# Case study: a nanobody on the GH18144 protein of Deinococcus

The target is GH18144, a protein from Deinococcus; the sequence shown may be a single domain of it. The binder is a nanobody, a single antibody domain that reaches its target mainly through three loops, CDR1, CDR2 and CDR3. Every complex and every outcome described here is computed, and nothing has been measured in a laboratory. Residues are numbered sequentially along each chain.

Target sequence: MTYQREKLWRVAADEPATPEGCATVLRIMRAHGRPMSLSLIVGRAAPMSARLVAACISDLIVMQEEVSINDAELFELERP

Starting design: EVQLVESGGGLVRAGGSLRLSCAASLRTSSSSILAMGWFRQDPGKEREFVAAIRWSDGSTSYPDSVKGRFTISKDNARNAVYLQMNNLKPEDTAVYYCAVLVIDLRRFRIKMYWGQGTQVTVSS

Backbone model:
Amino acid sequence: MTYQREKLWRVAADEPATPEGCATVLRIMRAHGRPMSLSLIVGRAAPMSARLVAACISDLIVMQEEVSINDAELFELERP
Amino acid sequence: EVQLVESGGGLVRAGGSLRLSCAASLRTSSSSILAMGWFRQDPGKEREFVAAIRWSDGSTSYPDSVKGRFTISKDNARNAVYLQMNNLKPEDTAVYYCAVLVIDLRRFRIKMYWGQGTQVTVSS
Repeated sequence: MTYQREKLWRVAADEPATPEGCATVLRIMRAHGRPMSLSLIVGRAAPMSARLVAACISDLIVMQEEVSINDAELFELERP
Repeated sequence: EVQLVESGGGLVRAGGSLRLSCAASLRTSSSSILAMGWFRQDPGKEREFVAAIRWSDGSTSYPDSVKGRFTISKDNARNAVYLQMNNLKPEDTAVYYCAVLVIDLRRFRIKMYWGQGTQVTVSS
């Protein structure tokens, strides 16, 4: 993890997930079609902040059950 | 590393109540809780979602099977969650696991951690 990414993360306000952000993360994951790292999702979701991406991933995992984390710490789609 | 300590399980008659507690210990200052929740599991079955709370604003989520009977709450200062379980039914018998979703800002990583589980048994 780079110093600049960590510093930007620390100064960003705690952001709640948004329906639009969650939809964007799902779209990115569906388009990729394989498990994705946090870094890859954040890179593809620009200009969404890393904090907003993390909040959306959290909701998708815990509140919506659309996403899971595999043993390699990559995010996967739960299939309906 | 994150450690979870669950407590509050036990044996209760149908219609009774129990309150589960779970405290998370975060070992580094670069880690933050995103959400906490409770899951349950019968032997030989998949883990079932029971309740979750978003850490940022306290929003909660429940499946229909427990809605109206179970209430999750949090204590930010203690990094703890509680599950108040009312009107318990034999079908609620399971091992209950606390889970926490944590972001580690230094490693740029999100990981879910699980407790060791606490048994809840509801007799008819």

In the modelled complex, the starting design sits on a largely helical surface of the target. CDR3 supplies most of the contact. Its F108 lies against target residues L38, S39, V42 and A50, and its I110 against target L38, A54, I57 and F75. Binder R109 and K111 both form salt bridges with target E73. CDR1 places L34 on target S58 and A35 on target V62. In CDR2, R54 pairs with the acidic target residue D59, while A52 rests on target M63. The site is therefore an apolar surface with acidic residues beside it. Each step below is compared with the best design so far, called the baseline.

Step 1. The substitutions are L105I and I110P, both in CDR3. In the baseline, L105 touches target W9, and I110 covers target L38, A54, I57 and F75. Once L105I and I110P are in the sequence, affinity is predicted to be far lower, and the baseline stands. The model gives no reliable placement for either new residue. Proline restricts the backbone, which may disturb the loop, but the two changes are not separated.

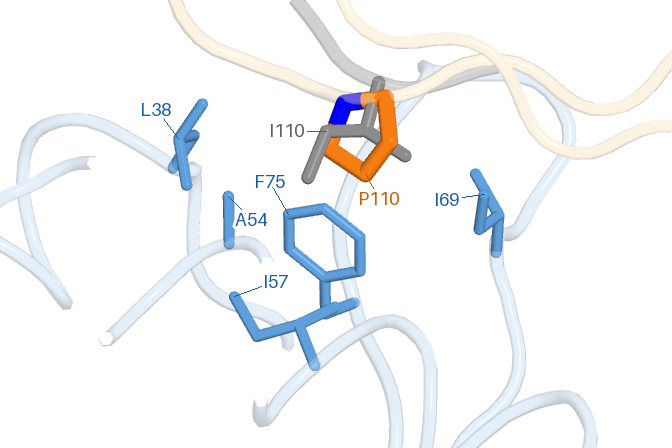
Close-up of I110P, with the old side chain gray, the new one orange and target residues L38, A54, I57, I69 and F75 blue. Dashes in these pictures mark polar contacts in a single prediction; the discussion ignores those that don't recur across predictions.

Step 2. R54M replaces the CDR2 arginine that forms a salt bridge with target D59. Basically, R54M pushes predicted binding nowhere: the result is about level, and the baseline is kept. M54 now lies against target S58, D59, V62 and M63, while binder L101 loses its contact with target I61. The new apolar contacts plausibly make up for the missing charge.

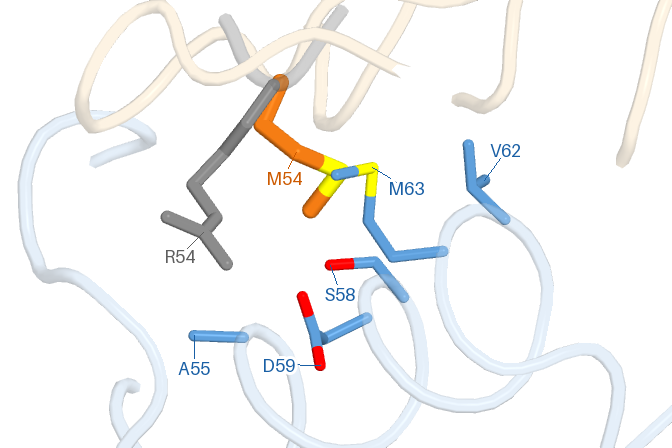
Close-up of R54M near target residues A55, S58, D59, V62 and M63.

Step 3. R107E and I110F both fall in CDR3. R107 has no steady contact with the target, whereas I110 covers target L38, A54, I57 and F75. Introducing R107E and I110F into the binder lowers its predicted affinity for the target by a large margin, so neither is carried forward. Neither new side chain can be placed with confidence. Phenylalanine is bulkier than isoleucine and may not fit here, though the charge reversal at 107 could equally contribute.

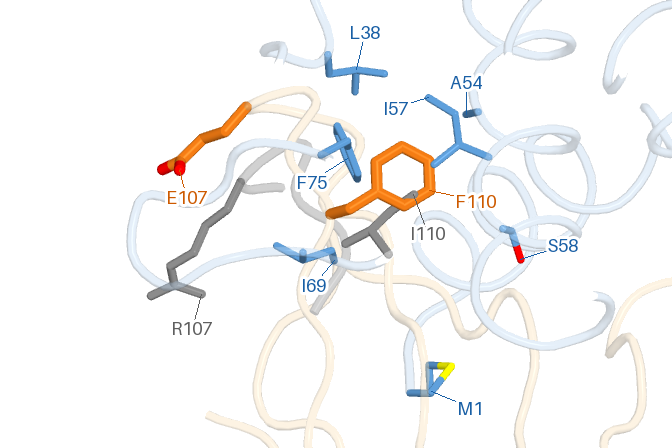
Close-up of I110F and R107E, with target residues including L38, A54, I57 and F75.

Step 4. F108L and M112V each shorten a CDR3 side chain. F108 covers target L38, S39, V42 and A50; M112 makes only slight contact with target I61, V62 and I69. Owing to F108L and M112V, the complex is predicted to weaken, and the baseline remains. The new contacts cannot be read reliably. Both replacements are smaller, so lost apolar surface is a reasonable inference, with the share of each unknown.

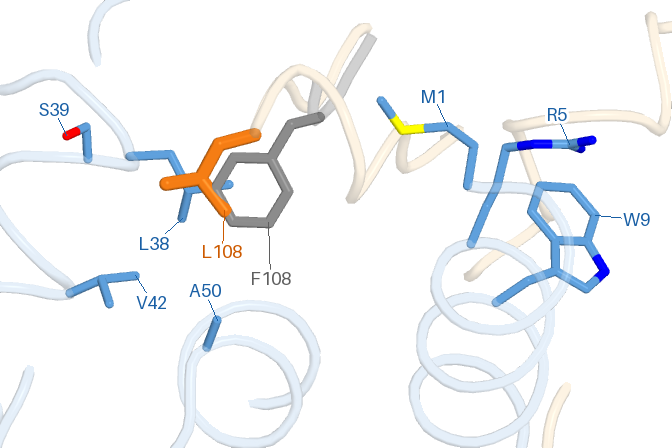
Close-up of F108L, with target residues including L38, S39, V42 and A50.

Step 5. R54G and K111R alter two basic residues: R54, paired with target D59, and K111, paired with target E73. Once R54G and K111R are in the sequence, affinity is expected to be lower, and the baseline is unchanged. Neither new residue has a dependable modelled position. Glycine has no side chain to replace the arginine, while K111R preserves the positive charge; even so, the pair cannot be untangled.

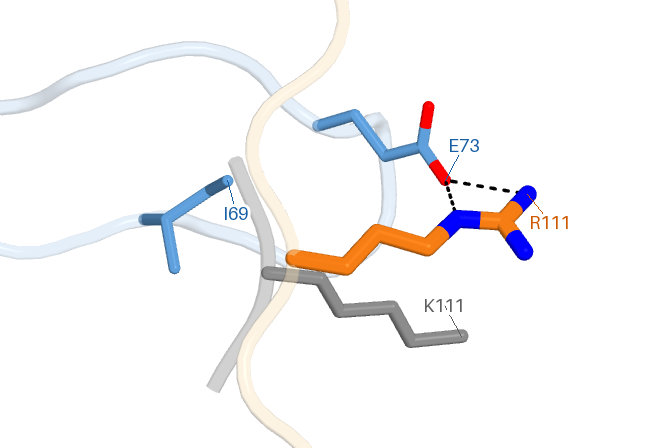
Close-up of K111R beside target residues I69 and E73.

Step 6. R54Y is made alone, at the arginine that pairs with target D59. Basically, R54Y pushes predicted binding downward, and R54 stays in the baseline. The position of Y54 is uncertain. Tyrosine lacks the positive charge, but so does the methionine of step 2, which held level; a rigid aromatic ring may simply suit this spot less than a flexible chain.

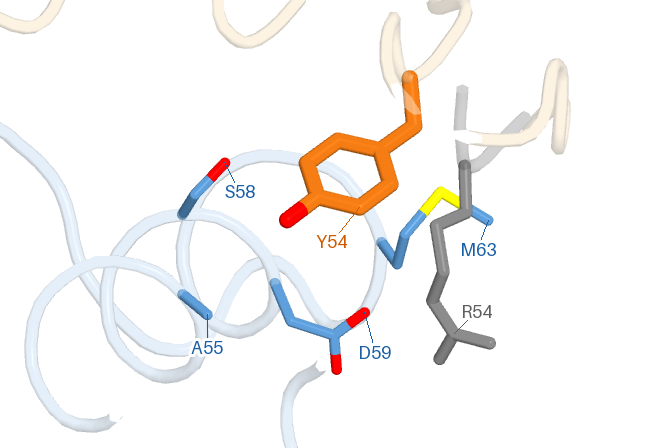
Close-up of R54Y near target residues A55, S58, D59 and M63.

Step 7. L34I and F108N change CDR1 and CDR3 together. L34 rests on target S58, and F108 covers target L38, S39, V42 and A50. Introducing L34I and F108N into the binder lowers its predicted affinity for the target severely, and the baseline is retained. No trustworthy contacts emerge for either replacement. Asparagine is polar and poorly matched to the apolar residues around F108, which may explain much of the loss.

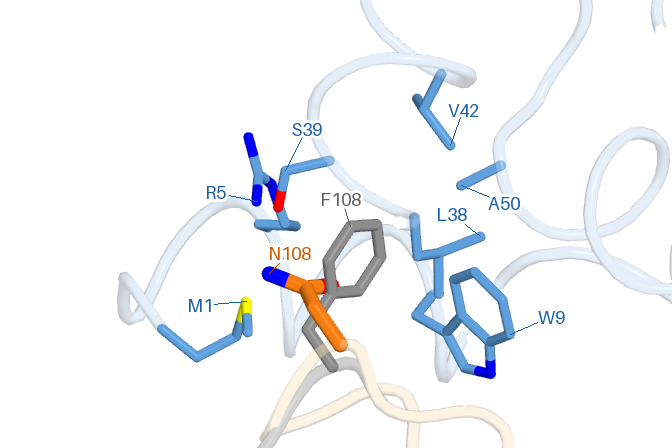
Close-up of F108N, with target residues including L38, S39, V42 and A50.

Step 8. F108A and R109H are neighbors in CDR3. F108 covers target L38, S39, V42 and A50, and R109 both touches target E73 and forms a salt bridge with it. Owing to F108A and R109H, the complex is predicted to weaken, so both original residues remain. The replacements cannot be located confidently. Alanine offers far less surface than phenylalanine, and histidine is a weaker base than arginine; either could be costly.

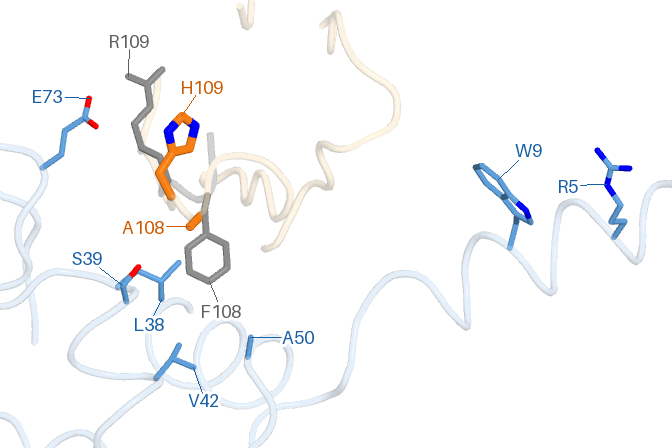
Close-up of F108A and R109H, with target residues including L38, V42, A50 and E73.

Step 9. A52G removes the small CDR2 side chain that rests on target M63. Once A52G is in the sequence, affinity is predicted to be unchanged, or nearly so, and the baseline keeps A52. G52 only grazes target V62 and M63. Meanwhile, binder F49 gains contact with target V62, and the side chain of binder S61 gains a hydrogen bond to the backbone of target M63. These gains may offset the lost methyl group.

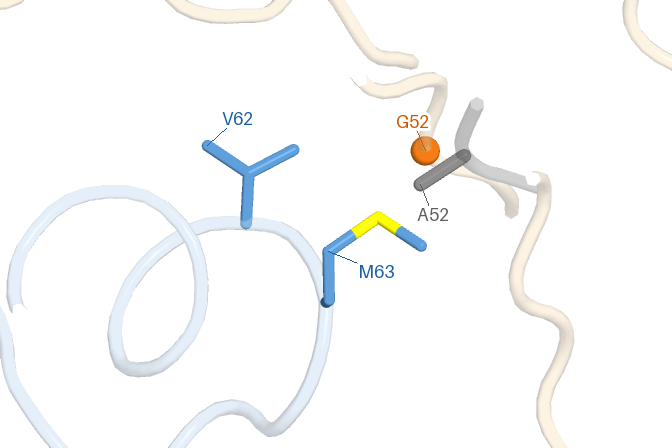
Close-up of A52G near target residues V62 and M63.

Step 10. S56Y and I110M are introduced together. S56 in CDR2 makes only faint contact with target D14 and P16; I110 covers target L38, A54, I57 and F75. Basically, S56Y and I110M push predicted binding upward, and both enter the baseline. Y56 now rests on target P16, and M110 on target A54, I57, S58 and F75. Binder L34 also reaches target A54, and R54 gains contact with target D59 and M63, although L101 loses target I61 and R109 keeps only its salt bridge. Tyrosine's larger surface is a likely help, but the two effects are not isolated.

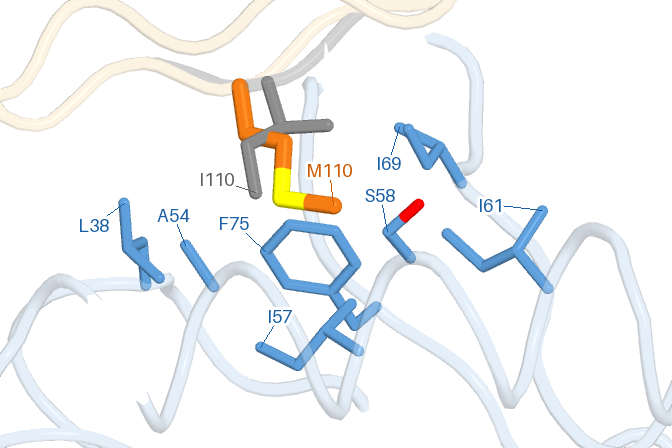
Close-up of I110M, with target residues including L38, A54, I57, S58 and F75.

Step 11. A35V and Y56W are tried on the new baseline, where A35 touches target V62 and Y56 touches target P16. Introducing A35V and Y56W into the binder lowers its predicted affinity for the target, and the baseline stays as it was. Both new residues keep their predecessors' contacts, but binder R54 no longer rests against target D59. The added bulk may disturb its surroundings; the contacts do not show which substitution is responsible.

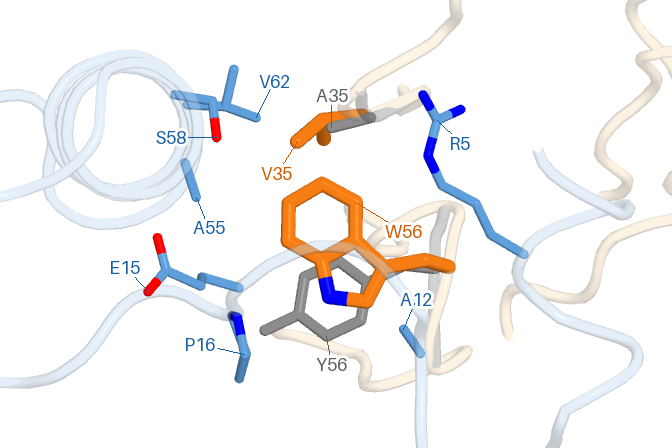
Close-up of Y56W and A35V, with target residues including P16, S58 and V62.

Step 12. S29N and L34V both lie in CDR1. S29 has no steady contact with the target, while L34 touches target A54 and S58. Owing to S29N and L34V, the complex is predicted to weaken, and neither is kept. N29 still finds no steady partner, and V34 holds target S58 but loses A54. Valine is smaller than leucine, which fits the lost contact, though S29N may also matter.

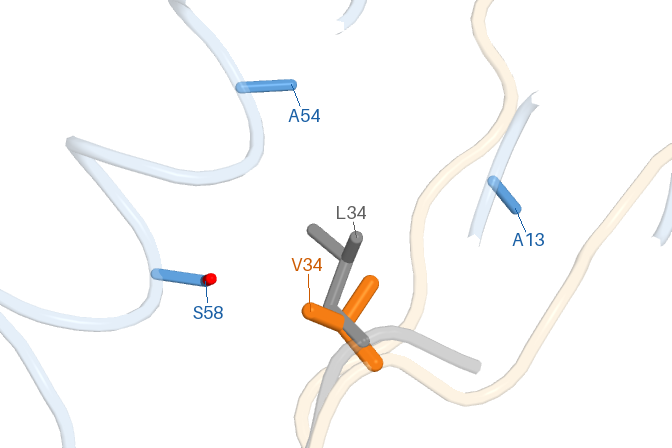
Close-up of L34V near target residues A13, A54 and S58.

Step 13. L34T and M112F pair a polar change in CDR1 with an aromatic one in CDR3. L34 touches target A54 and S58; M112 only skims target I61 and I69. Once L34T and M112F are in the sequence, affinity is predicted to be higher, and both join the baseline. T34 forms a hydrogen bond to target S58, and F112 settles on target I61 and I69, while M110 loses target S58. A polar partner for serine and a broad ring on isoleucines are both plausible gains, of unknown proportion.

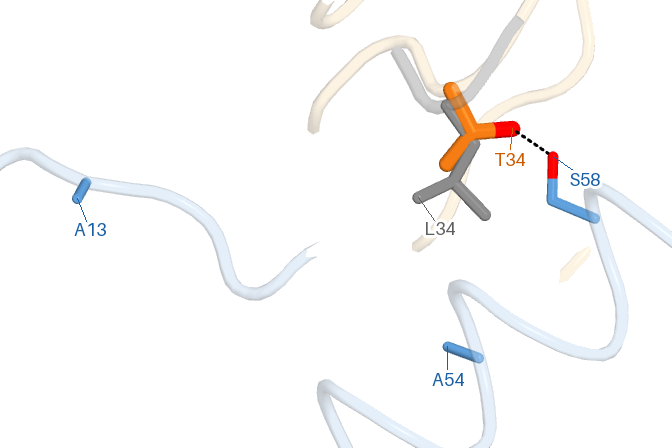
Close-up of L34T near target residues A13, A54 and S58.

Step 14. A35N and R109N put asparagine at two positions. A35 touches target V62, and R109 forms a salt bridge with target E73. Basically, A35N and R109N push predicted binding sharply downward, and the baseline is untouched. N35 still meets target V62, but N109 merely brushes target L38. The hydrogen bond from T34 to target S58 and the contact of F112 with target I69 also disappear. Loss of the positive charge opposite E73 is a likely factor, though not an isolated one.

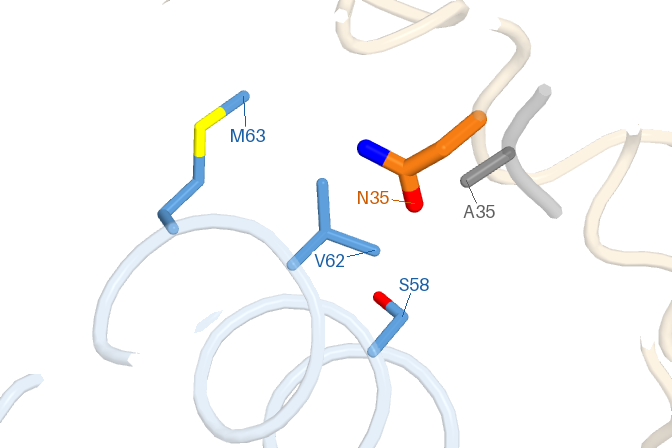
Close-up of A35N near target residues S58, V62 and M63.

Step 15. F108W is made alone. In the current baseline, F108 covers target L38, S39 and V42. Introducing F108W into the binder raises its predicted affinity for the target, and W108 is carried forward. It touches the same three target residues, while M110 regains target S58 and gives up A54. Since the direct partners are unchanged, the larger aromatic surface is the simplest inference.

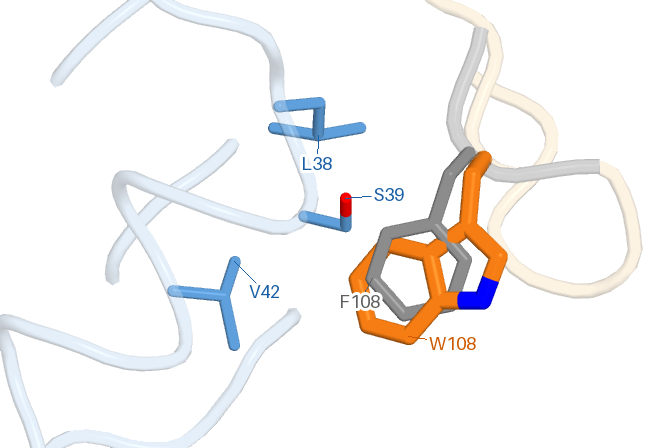
Close-up of F108W on target residues L38, S39 and V42.

Step 16. L101Q and W108F both change CDR3. L101 rests on target S58, and W108 covers target L38, S39 and V42. Owing to L101Q and W108F, the complex is predicted to weaken greatly, and the baseline keeps L101 and W108. Neither replacement has a reliable modelled contact. W108F undoes the previous substitution and so should carry some cost; the polar glutamine may add to it.

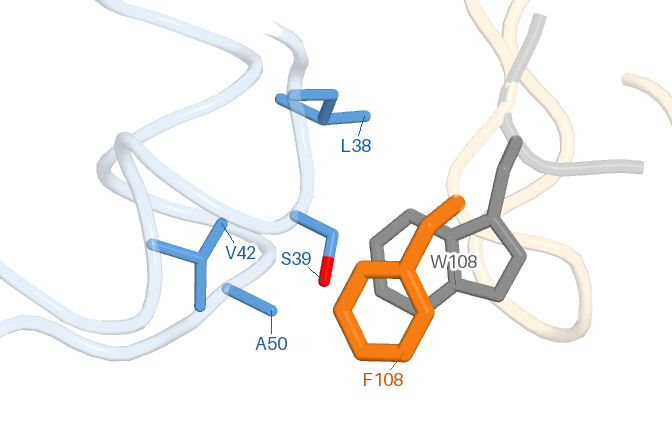
Close-up of W108F, with target residues L38, S39, V42 and A50.

Step 17. S29N and I103T are combined. S29 now touches target E6, and I103 rests on target A54. Once S29N and I103T are in the sequence, affinity is predicted to be lower, and both are dropped. N29 has no steady contact, and T103 scarcely meets target A54. M110 recovers A54 but loses target S58, as does T34. Threonine is less apolar than isoleucine, a poorer match for alanine, but S29N remains a possible contributor.

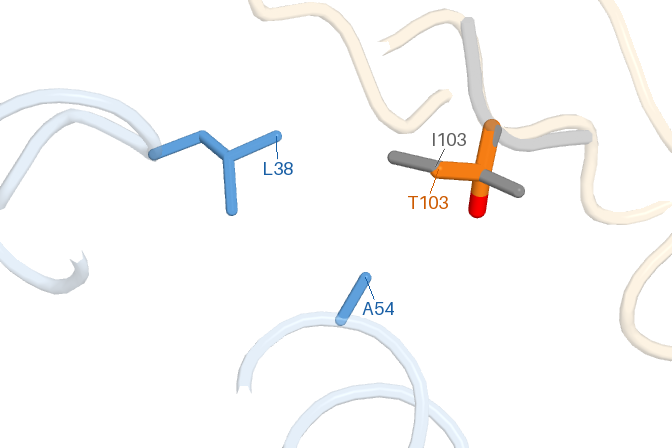
Close-up of I103T near target residues L38 and A54.

Step 18. S59D in CDR2 is joined by F112W in CDR3. Binder S59 makes slight contact with target M63, and F112 rests on target I61 and I69. Basically, S59D and F112W push predicted binding upward, and both are adopted. Binder D59 now lies against target M63, W112 covers target I61 and V62 in place of I69, and M110 regains target A54. Tryptophan's larger apolar surface may help; the contacts give no clear reason for the aspartate.

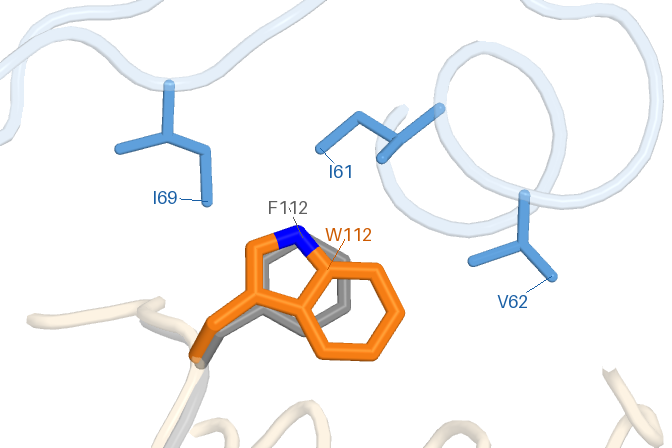
Close-up of F112W near target residues I61, V62 and I69.

This last baseline is the best design overall, and it is predicted to bind far better than the starting one. It carries L34T, S56Y, S59D, F108W, I110M and M112W.

Final design: EVQLVESGGGLVRAGGSLRLSCAASLRTSSSSITAMGWFRQDPGKEREFVAAIRWYDGDTSYPDSVKGRFTISKDNARNAVYLQMNNLKPEDTAVYYCAVLVIDLRRWRMKWYWGQGTQVTVSS

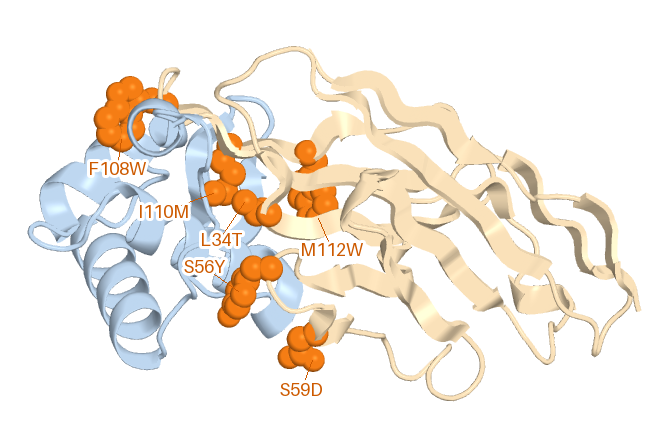
The whole final complex, with the target pale blue, the binder pale orange and the side chains that differ from the start shown as orange spheres.

What the predictions favor for this target is a broad apolar CDR3 flanked by positive charge. Position 108 carries the clearest lesson: tryptophan improves on phenylalanine when tested alone, and every design with leucine, asparagine or alanine there fares worse, though always with a second change. Position 112 appears to want a large aromatic, and position 110 a flexible methionine rather than proline or phenylalanine; these trends come from paired substitutions. L101 and I103 are best left apolar.

Basic residues at 109 and 111 face target E73. Both designs that replace R109 lose predicted affinity, so its charge seems worth keeping. At 54, arginine or methionine serves equally well, while tyrosine does not. In CDR1, threonine at 34 suits target S58, and A35 is best left small and apolar. In CDR2, tyrosine at 56 has support against target P16, and position 52 tolerates glycine. What to avoid, on present predictions, is polar or shrunken side chains over the target's apolar patch, and the loss of positive charge opposite E73. Where substitutions arrived together, these remain leads for single tests rather than settled rules.